The target is a DNA-binding transcriptional regulator of the MarR family from Pseudomonadota, and the sequence used here may be just one domain of it.

Target sequence: MQTNNIGFLLTDIIRLMRREYSKSDLCMTPMQARALVYVSHCEGIRQVQLAEMLDIQPITLARLIDQLAEDELVERRPDPKDRRAYGLYLMDKSAPLLEKIDIEVKRVREKALQGLTEEQANALQGALSVMHKNLSTDLSL

The binder is a nanobody of 113 residues, numbered sequentially along its chain rather than by an antibody scheme.

Starting design: QVQLQESGGGLVQPGGSLRLSCAASGTELGLNNVGWYRQAPGKERELVASIISVVITNYAESVEGRFTISRDNVKNTLYLQMNSLKPEDTAMYYCRDDNRDSWGQGTQVTVSS

Modelled complex:
């Protein structure tokens, strides 16, 4: 089946969702918002680890984090186990911005899932989670 | 080597709450796909809650709305907050790191009047 290339479909859905996010008035780039969300779920994450998750170069992330720190949204703290390493932490000013981001994520999700039943939406998330597990299962990681 | 140590289980009345903890060493739970599983006597081990891709949480239908998975990367600890506990939640609860294919020893939760 030629149209069963799930990779093209997923990539195009991501592109369309990104377009929907751009309609928000958050005053930050999608990459800045993603970085902030990752820090909120994984405080203490190092910049090199976050760069890997965002699939961007470490220097690109460093500049992005500098911008977020200038806006008083994140800060670097020394790693207690390695004084030369820094972890990323939220500052209090980020809380209302994260709430706005969450609202936009829910709005775009609701639009993307329109027309699906709750059972179909749950099954979709389950299937995507299995795909993620299959692609992440490498014990050498 | 990876070591996962659960704690926080115990005996609680229906409607009560417990918070499970899973302290880890030899792995970084904050970056890995991690989760809580449970096994009641005579039943197969089942997924209760998981975090994948750092930001995605999944819950078994039977616990959604009552349980909350979270983690603290500084402490390298995974949590399961269990509210509105029911007798059918009685089980041995296990912490798992999917990336390392590692399990904890388990902590018993018993919900009984």
């Amino acid at each position: 089946m030629q149209t069963n290339n799930i990779g093209f479909l997923l990539t195009d859905i991501i592109r369309l969702m990104r377009r929907e996010y751009s309609k928000s008035d958050l005053c930050m780039t999608p990459m800045q918002a993603r970085a902030l969300v990752y820090v909120s779920h994984c405080e203490g994450i190092r910049q090199v680890q976050l760069a890997e998750m965002l699939d961007i170069q470490p220097i690109t992330l460093a500049r992005l984090i500098d911008q977020l720190a200038e806006d008083e949204l994140v800060e670097r703290r020394p790693d207690p186990k390695d004084r030369r390493a820094y972890g990323l932490y939220l500052m209090d000013k980020s809380a209302p911005l994260l709430e706005k981001i969450d609202i936009e994520v829910k709005r775009v999700r609701e639009k993307a899932l329109q027309g699906l039943t709750e059972e179909q939406a749950n099954a979709l998330q389950g299937a995507l989670s299995v795909m993620h597990k299959n692609l992440s299962t490498d014990l050498s990681l | 080597q990876v070591q996962l140590q659960e704690s926080g289980g115990g005996l609680v009345q229906p409607g009560g709450s417990l918070r499970l903890s899973c302290a880890a060493s030899g792995t970084e739970l904050g970056l890995n796909n991690v989760g809580w599983y449970r096994q009641a006597p005579g039943k197969e081990r089942e997924l209760v809650a998981s975090i994948i891709s750092v930001v995605i949480t999944n819950y078994a239908e039977s616990v959604e709305g009552r349980f909350t998975i979270s983690r603290d990367n500084v402490k390298n600890t995974l949590y399961l907050q269990m509210n509105s506990l029911k007798p059918e939640d009685t089980a041995m609860y296990y912490c798992r790191d999917d990336n390392r294919d590692s399990w904890g020893q388990g902590t018993q939760v018993t919900v009984s009047s």

The site joins two parts of the target: the helices and loop from about Val37 to Met53, and a helix running from about Gln125 to Ser136 that leads into the C-terminal tail. Initially, Leu31 in the binder's CDR1 rests against target Cys42, Ile45 and Gln49, while CDR2 spans both parts. All structures and outcomes here are computer predictions, not measurements. Each round mutates the best design so far, called the parent.

Introducing serine in place of Gly30 and asparagine in place of Ser53 is predicted to lower binding to the target. Position 30, in CDR1, only grazes target Cys42 either way. In CDR2, Ser53 packs against target His132, whereas the asparagine merely brushes Tyr38, Met53 and His132. The binder shifts, and its Thr57 loses a backbone hydrogen bond to target Gln125. Neither mutation can be blamed individually, and both are dropped.

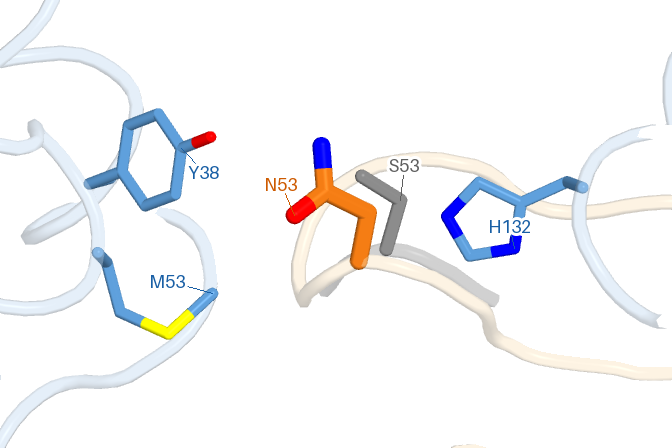
Asparagine in place of Ser53 near target Tyr38, Met53 and His132, with the old side chain gray, the new one orange and target residues blue. Dashes in these pictures mark polar contacts in a single prediction; the text counts only contacts that most of the models share.

With phenylalanine in place of Ile52 and aspartate in place of Val54, the modelled association with the target seems to deteriorate sharply. In the parent, these CDR2 residues pack against the target, Ile52 on Ser129 and His132, and Val54 on His41 and Met53. The variant has no reliable pose. Crowding by the ring or the cost of burying a charge could be responsible.

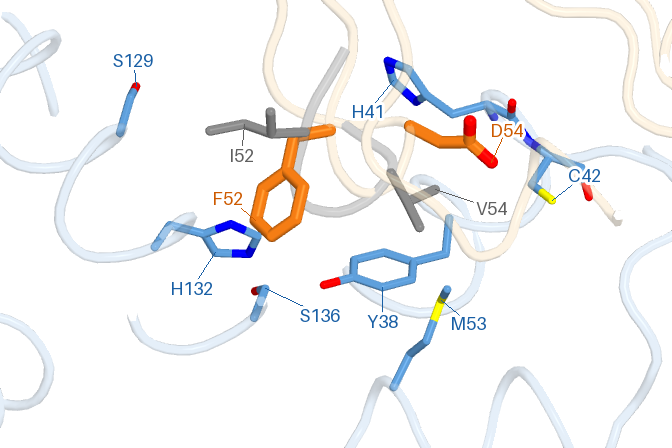
Phenylalanine in place of Ile52 and aspartate in place of Val54, laid onto the parent's pose, with target Tyr38, His41, Met53 and His132.

As a variant of the parent, the design with tyrosine in place of Glu28 is predicted to bind about equally well. The CDR1 glutamate hardly reaches target Gln49, and the tyrosine finds no lasting contact, so little is lost or gained. The parent stays.

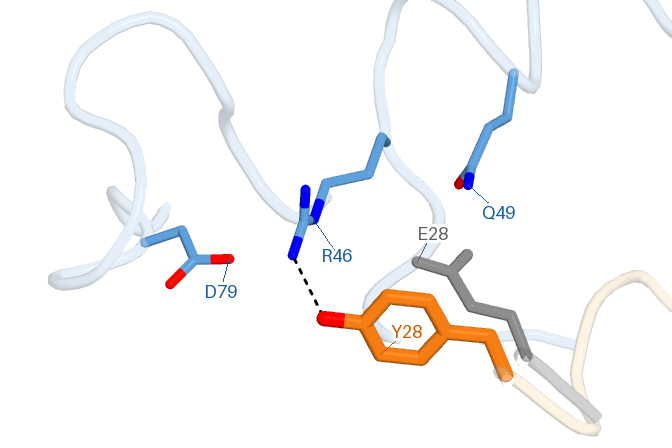
Tyrosine in place of Glu28, with target Arg46, Gln49 and Asp79.

The next mutant has lysine in place of Asn99, and its computed binding is preserved. The CDR3 asparagine skims target Asp138 and Leu139, while the lysine has no steady partner. The added charge appears to go unused, and the mutation is not kept.

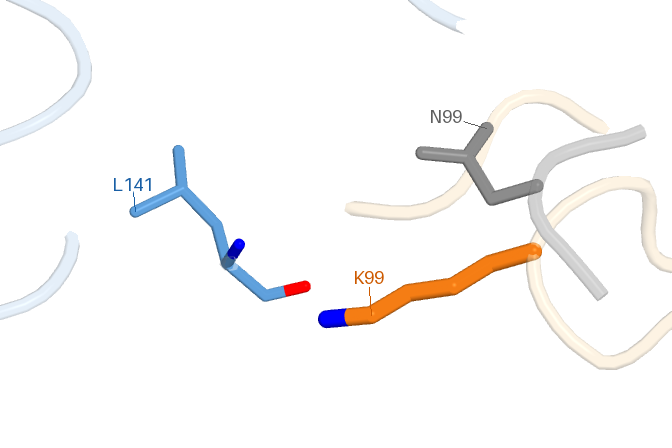
Lysine in place of Asn99, with target Leu141.

With histidine installed in place of Glu28, the design is expected to prove a roughly equivalent binder. Like tyrosine, histidine gives up the faint touch on target Gln49 without replacing it. Binder Thr57 also loses its backbone hydrogen bond to target Gln125, apparently at little cost. The parent is unchanged.

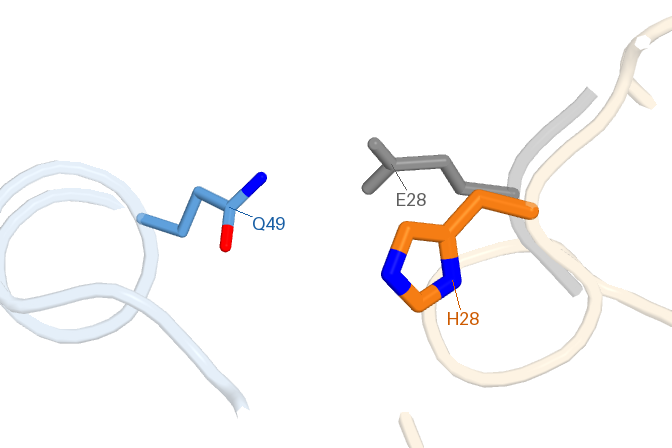
Histidine in place of Glu28, with target Gln49.

Introducing tyrosine in place of Asn33 and asparagine in place of Ser53 is predicted to raise binding. Asn33, in CDR1, scarcely meets target His132 and Ser136. Tyrosine offers both a broad ring and a hydroxyl: it packs on target His132 and Lys133 and hydrogen bonds to His132 and the Lys133 backbone. Binder Asn53 trades the serine's contact with His132 for a hydrogen bond to target Tyr38 and packing on Met53.

Elsewhere, binder Glu28 gains a salt bridge with target Arg46 and the framework engages target Cys42 and Gly44, while binder Thr57 and Asn58 lose hydrogen bonds and Leu31 leaves target Ile45. Asn53 also appeared in the first round's unsuccessful pair, so its value may depend on its company, but neither mutation is tested alone. This variant becomes the parent.

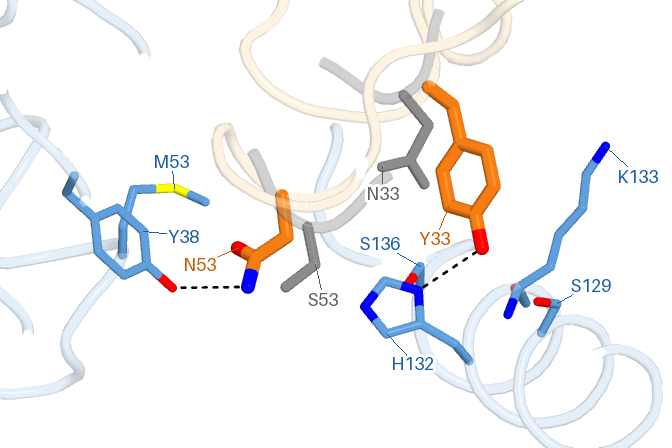
Tyrosine in place of Asn33 and asparagine in place of Ser53, with target Tyr38, Met53, His132 and Lys133.

With glutamate in place of Leu31 and methionine in place of Val55, the predicted association seems to deteriorate greatly. In the parent, Leu31 lies on target Gln49 and Met53, and Val55 of CDR2 on Tyr38 and His41. No dependable pose emerges for the variant. A charge may be unwelcome where leucine packed, or methionine may be too long; the pair is discarded.

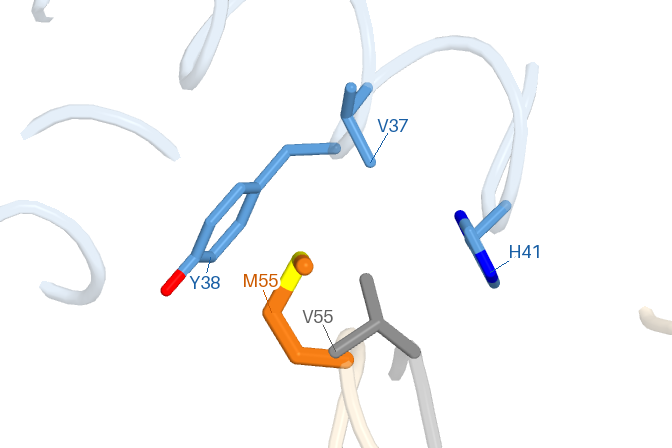
Methionine in place of Val55, with target Val37, Tyr38 and His41.

As a variant of the parent, the design with proline in place of Val54 is a far weaker binder in the prediction. Valine packs on target Tyr38 and Met53, but with proline the binder cannot be placed with confidence. Proline restricts the backbone and lacks an amide hydrogen, so it may distort CDR2. Valine stays.

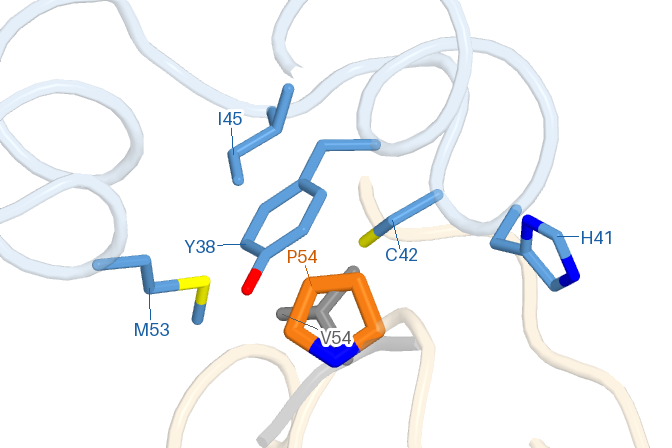
Proline in place of Val54, with target Tyr38, His41, Cys42, Ile45 and Met53.

Another mutant carries tyrosine in place of Asn32, and its modelled binding is enhanced. The CDR1 asparagine only brushes target His132, Ser136 and Leu139. Tyrosine packs against Met53, His132, Leu139 and Leu141, linking both parts of the site with the tail. An aromatic ring plausibly suits these mostly nonpolar neighbours better than a short amide does. Binder Leu31 also reaches target Leu141 and binder Val54 adds His41 and Cys42, although the framework contacts gained earlier disappear. Tyr32 is carried forward.

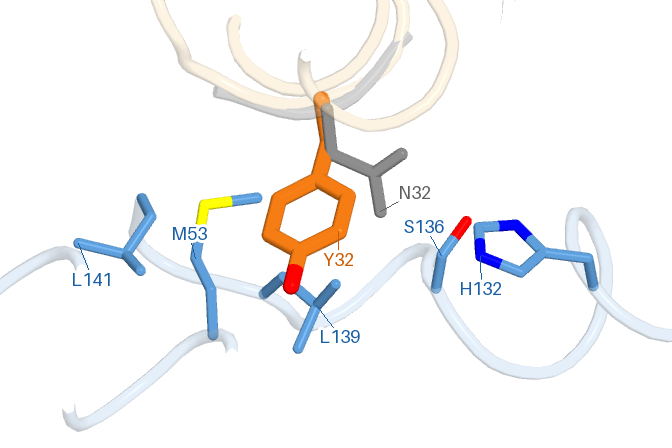
Tyrosine in place of Asn32, with target Met53, His132, Leu139 and Leu141.

With isoleucine installed in place of Val55, the design should prove an equivalent binder, by the calculation. Both side chains are branched and nonpolar, and both pack on target Val37, Tyr38 and His41. The extra carbon finds no new partner, and valine is retained.

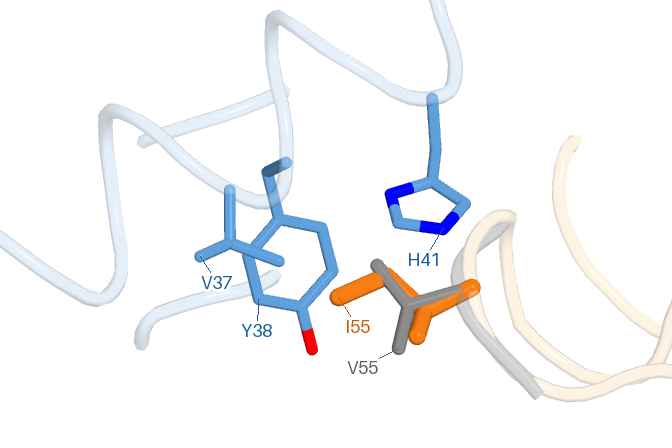
Isoleucine in place of Val55, with target Val37, Tyr38 and His41.

Introducing serine in place of Ile52 is expected to lower binding. Isoleucine lies against target His132, which the small, polar serine can hardly reach. New framework contacts with target Gly44 and Pro80 do not make up the difference, suggesting that nonpolar cover for the histidine matters. The parent stands.

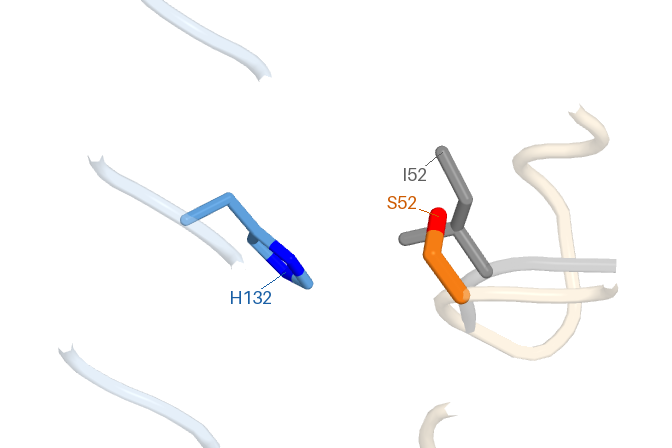
Serine in place of Ile52, with target His132.

With glycine in place of Leu31, the computed association seems to deteriorate severely. Leucine packs on target Gln49, Met53 and Leu141, and without it no convincing pose is found. Glycine removes that packing surface and may also loosen CDR1, so leucine is kept.

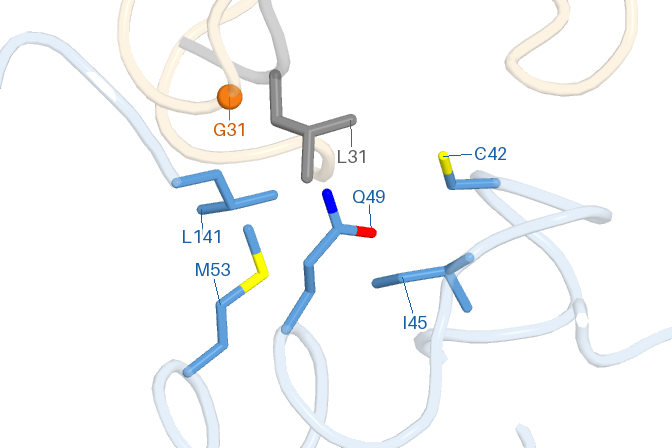
Glycine in place of Leu31, with target Cys42, Ile45, Gln49, Met53 and Leu141.

As a variant of the parent, the design with isoleucine in place of Gly30 is predicted to be a much weaker binder. Glycine barely meets target Leu141, and isoleucine makes no stable contact. The losses fall on its neighbours: binder Leu31 and Tyr32 leave Leu141, and Tyr33 loses its hydrogen bond to target His132. The loop may need a backbone shape that glycine adopts easily. The mutation is dropped.

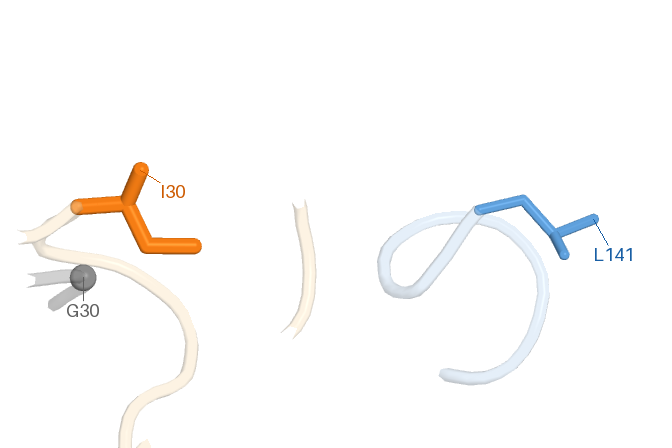
Isoleucine in place of Gly30, with target Leu141.

In the mutant with threonine in place of Val55, predicted binding is diminished. Threonine resembles valine with a hydroxyl replacing one methyl. It keeps target Tyr38 and His41 but loses Val37, and binder Val74 comes off target Tyr89. Since isoleucine is tolerated, nonpolar character probably matters more here than exact size. Valine remains.

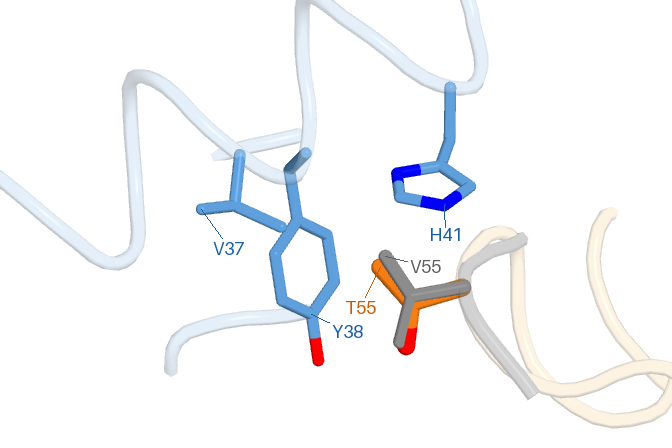
Threonine in place of Val55, with target Val37, Tyr38 and His41.

With tryptophan installed in place of Leu31 and leucine in place of Val54, the design is expected to prove a far inferior binder. Tryptophan keeps target Gln49, Met53 and Leu141, while Leu54 keeps Tyr38, Cys42 and Met53 but loses His41. Farther off, binder Tyr33 loses both its packing and its hydrogen bond with target His132. Added bulk may unseat the loops, though the two effects cannot be separated. Neither mutation is kept.

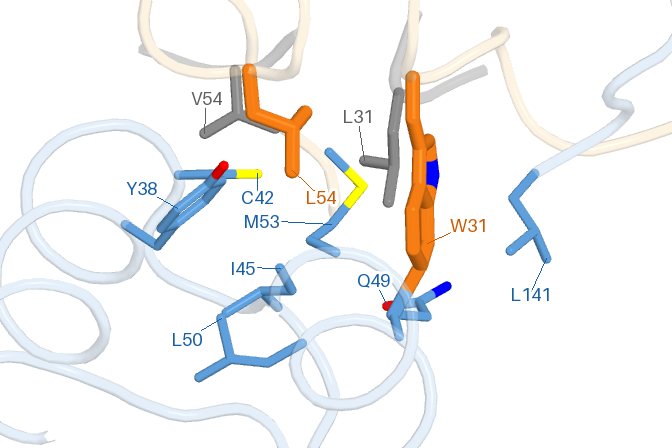
Tryptophan in place of Leu31 and leucine in place of Val54, with target Tyr38, Cys42, Gln49, Met53 and Leu141.

Introducing tryptophan in place of Arg100 is predicted to lower binding substantially. The CDR3 arginine hydrogen bonds to the backbone of target Ser140, whereas tryptophan holds no steady contact. Binder Tyr33 also loses its hold on target His132 and the Lys133 backbone. A long, flexible hydrogen-bond donor seems to suit the tail better than a rigid ring, and arginine stays.

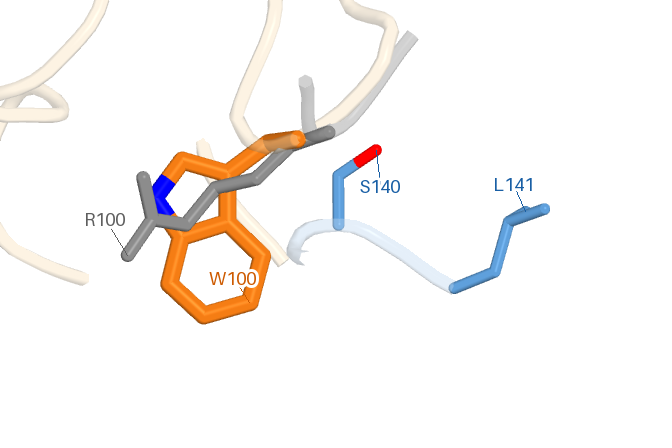
Tryptophan in place of Arg100, with target Ser140 and Leu141.

With lysine in place of Asn99, now on the current parent, the modelled association seems to improve. Asparagine here hydrogen bonds to the backbone of target Ser136. Lysine keeps that bond, adds another to the serine side chain, and packs against it. Binder Leu31 regains target Ile45, and binder Tyr32 forms a backbone-to-backbone hydrogen bond with target Leu141. The same mutation was neutral on the starting design, so the intervening mutations have probably brought Ser136 within its reach. This variant becomes the parent.

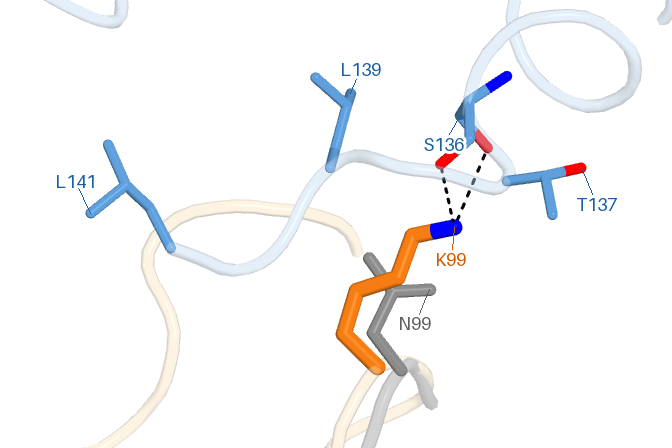
Lysine in place of Asn99, with target Ser136, Thr137, Leu139 and Leu141.

As a variant of the parent, the design with phenylalanine in place of Leu31 is computed to be a far weaker binder. The ring keeps target Gln49 and Met53 and adds Cys42, but gives up Ile45 and Leu141. The backbone hydrogen bonds from binder positions 31 and 32 to Leu141 vanish, as does the bond from binder Lys99 to the target's Ser136 side chain. The fit appears to depend on leucine's shape as well as its hydrophobicity, and the mutation is rejected.

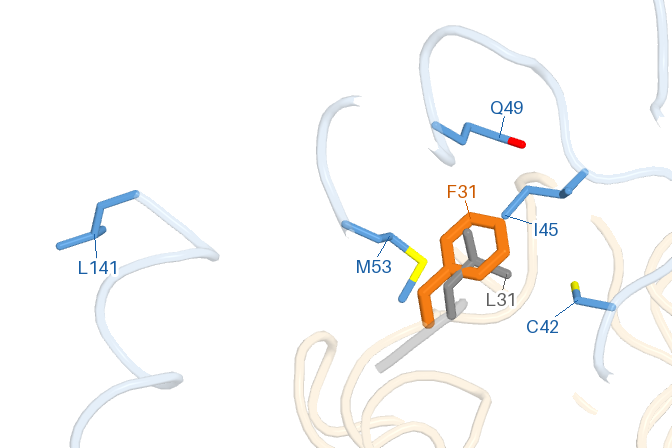
Phenylalanine in place of Leu31, with target Cys42, Ile45, Gln49, Met53 and Leu141.

The best design overall therefore carries Tyr32, Tyr33, Asn53 and Lys99. It is predicted to bind far better than the starting design, with a confidently modelled interface.

Final design: QVQLQESGGGLVQPGGSLRLSCAASGTELGLYYVGWYRQAPGKERELVASIINVVITNYAESVEGRFTISRDNVKNTLYLQMNSLKPEDTAMYYCRDDKRDSWGQGTQVTVSS

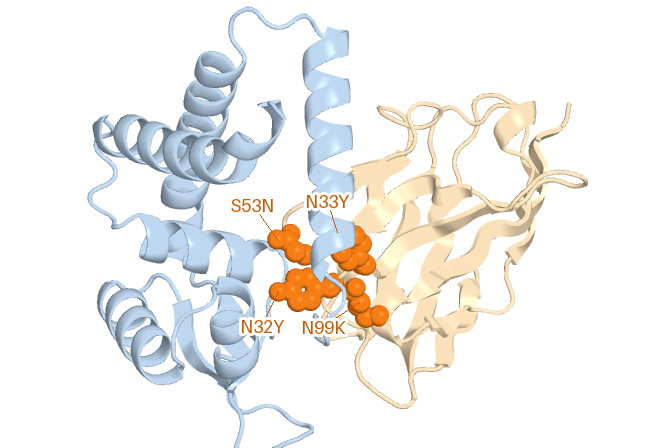
The whole final complex, with the target pale blue, the binder pale orange and the side chains that differ from the start as orange spheres.

For this target, the predictions favor a CDR1 that ties both parts of the site to the tail. That means glycine at binder position 30, leucine at 31 among target Ile45, Gln49, Met53 and Leu141, and tyrosine at 32 against Met53 and the tail leucines. Tyrosine at 33 covers target His132 and Lys133, though its benefit is seen only together with Asn53, which bonds to target Tyr38.

In CDR2, they favor modest, branched, nonpolar side chains: isoleucine at 52 on target His132, valine at 54, and valine or isoleucine at 55, around target Tyr38 and His41. In CDR3, they favor long hydrogen-bond donors, with Lys99 at target Ser136 and Arg100 at the tail backbone. Salt bridges from binder Glu28 to target Arg46 and from binder Asp98 to target Lys133 are also present, but their worth in this design is untested.

The predictions argue against glycine or an aromatic ring at 31, isoleucine at 30, small polar residues at 52 or 55, proline at 54 and tryptophan at 100. Acidic residues at 31 and 54 are also suspect, although each appears only alongside another mutation.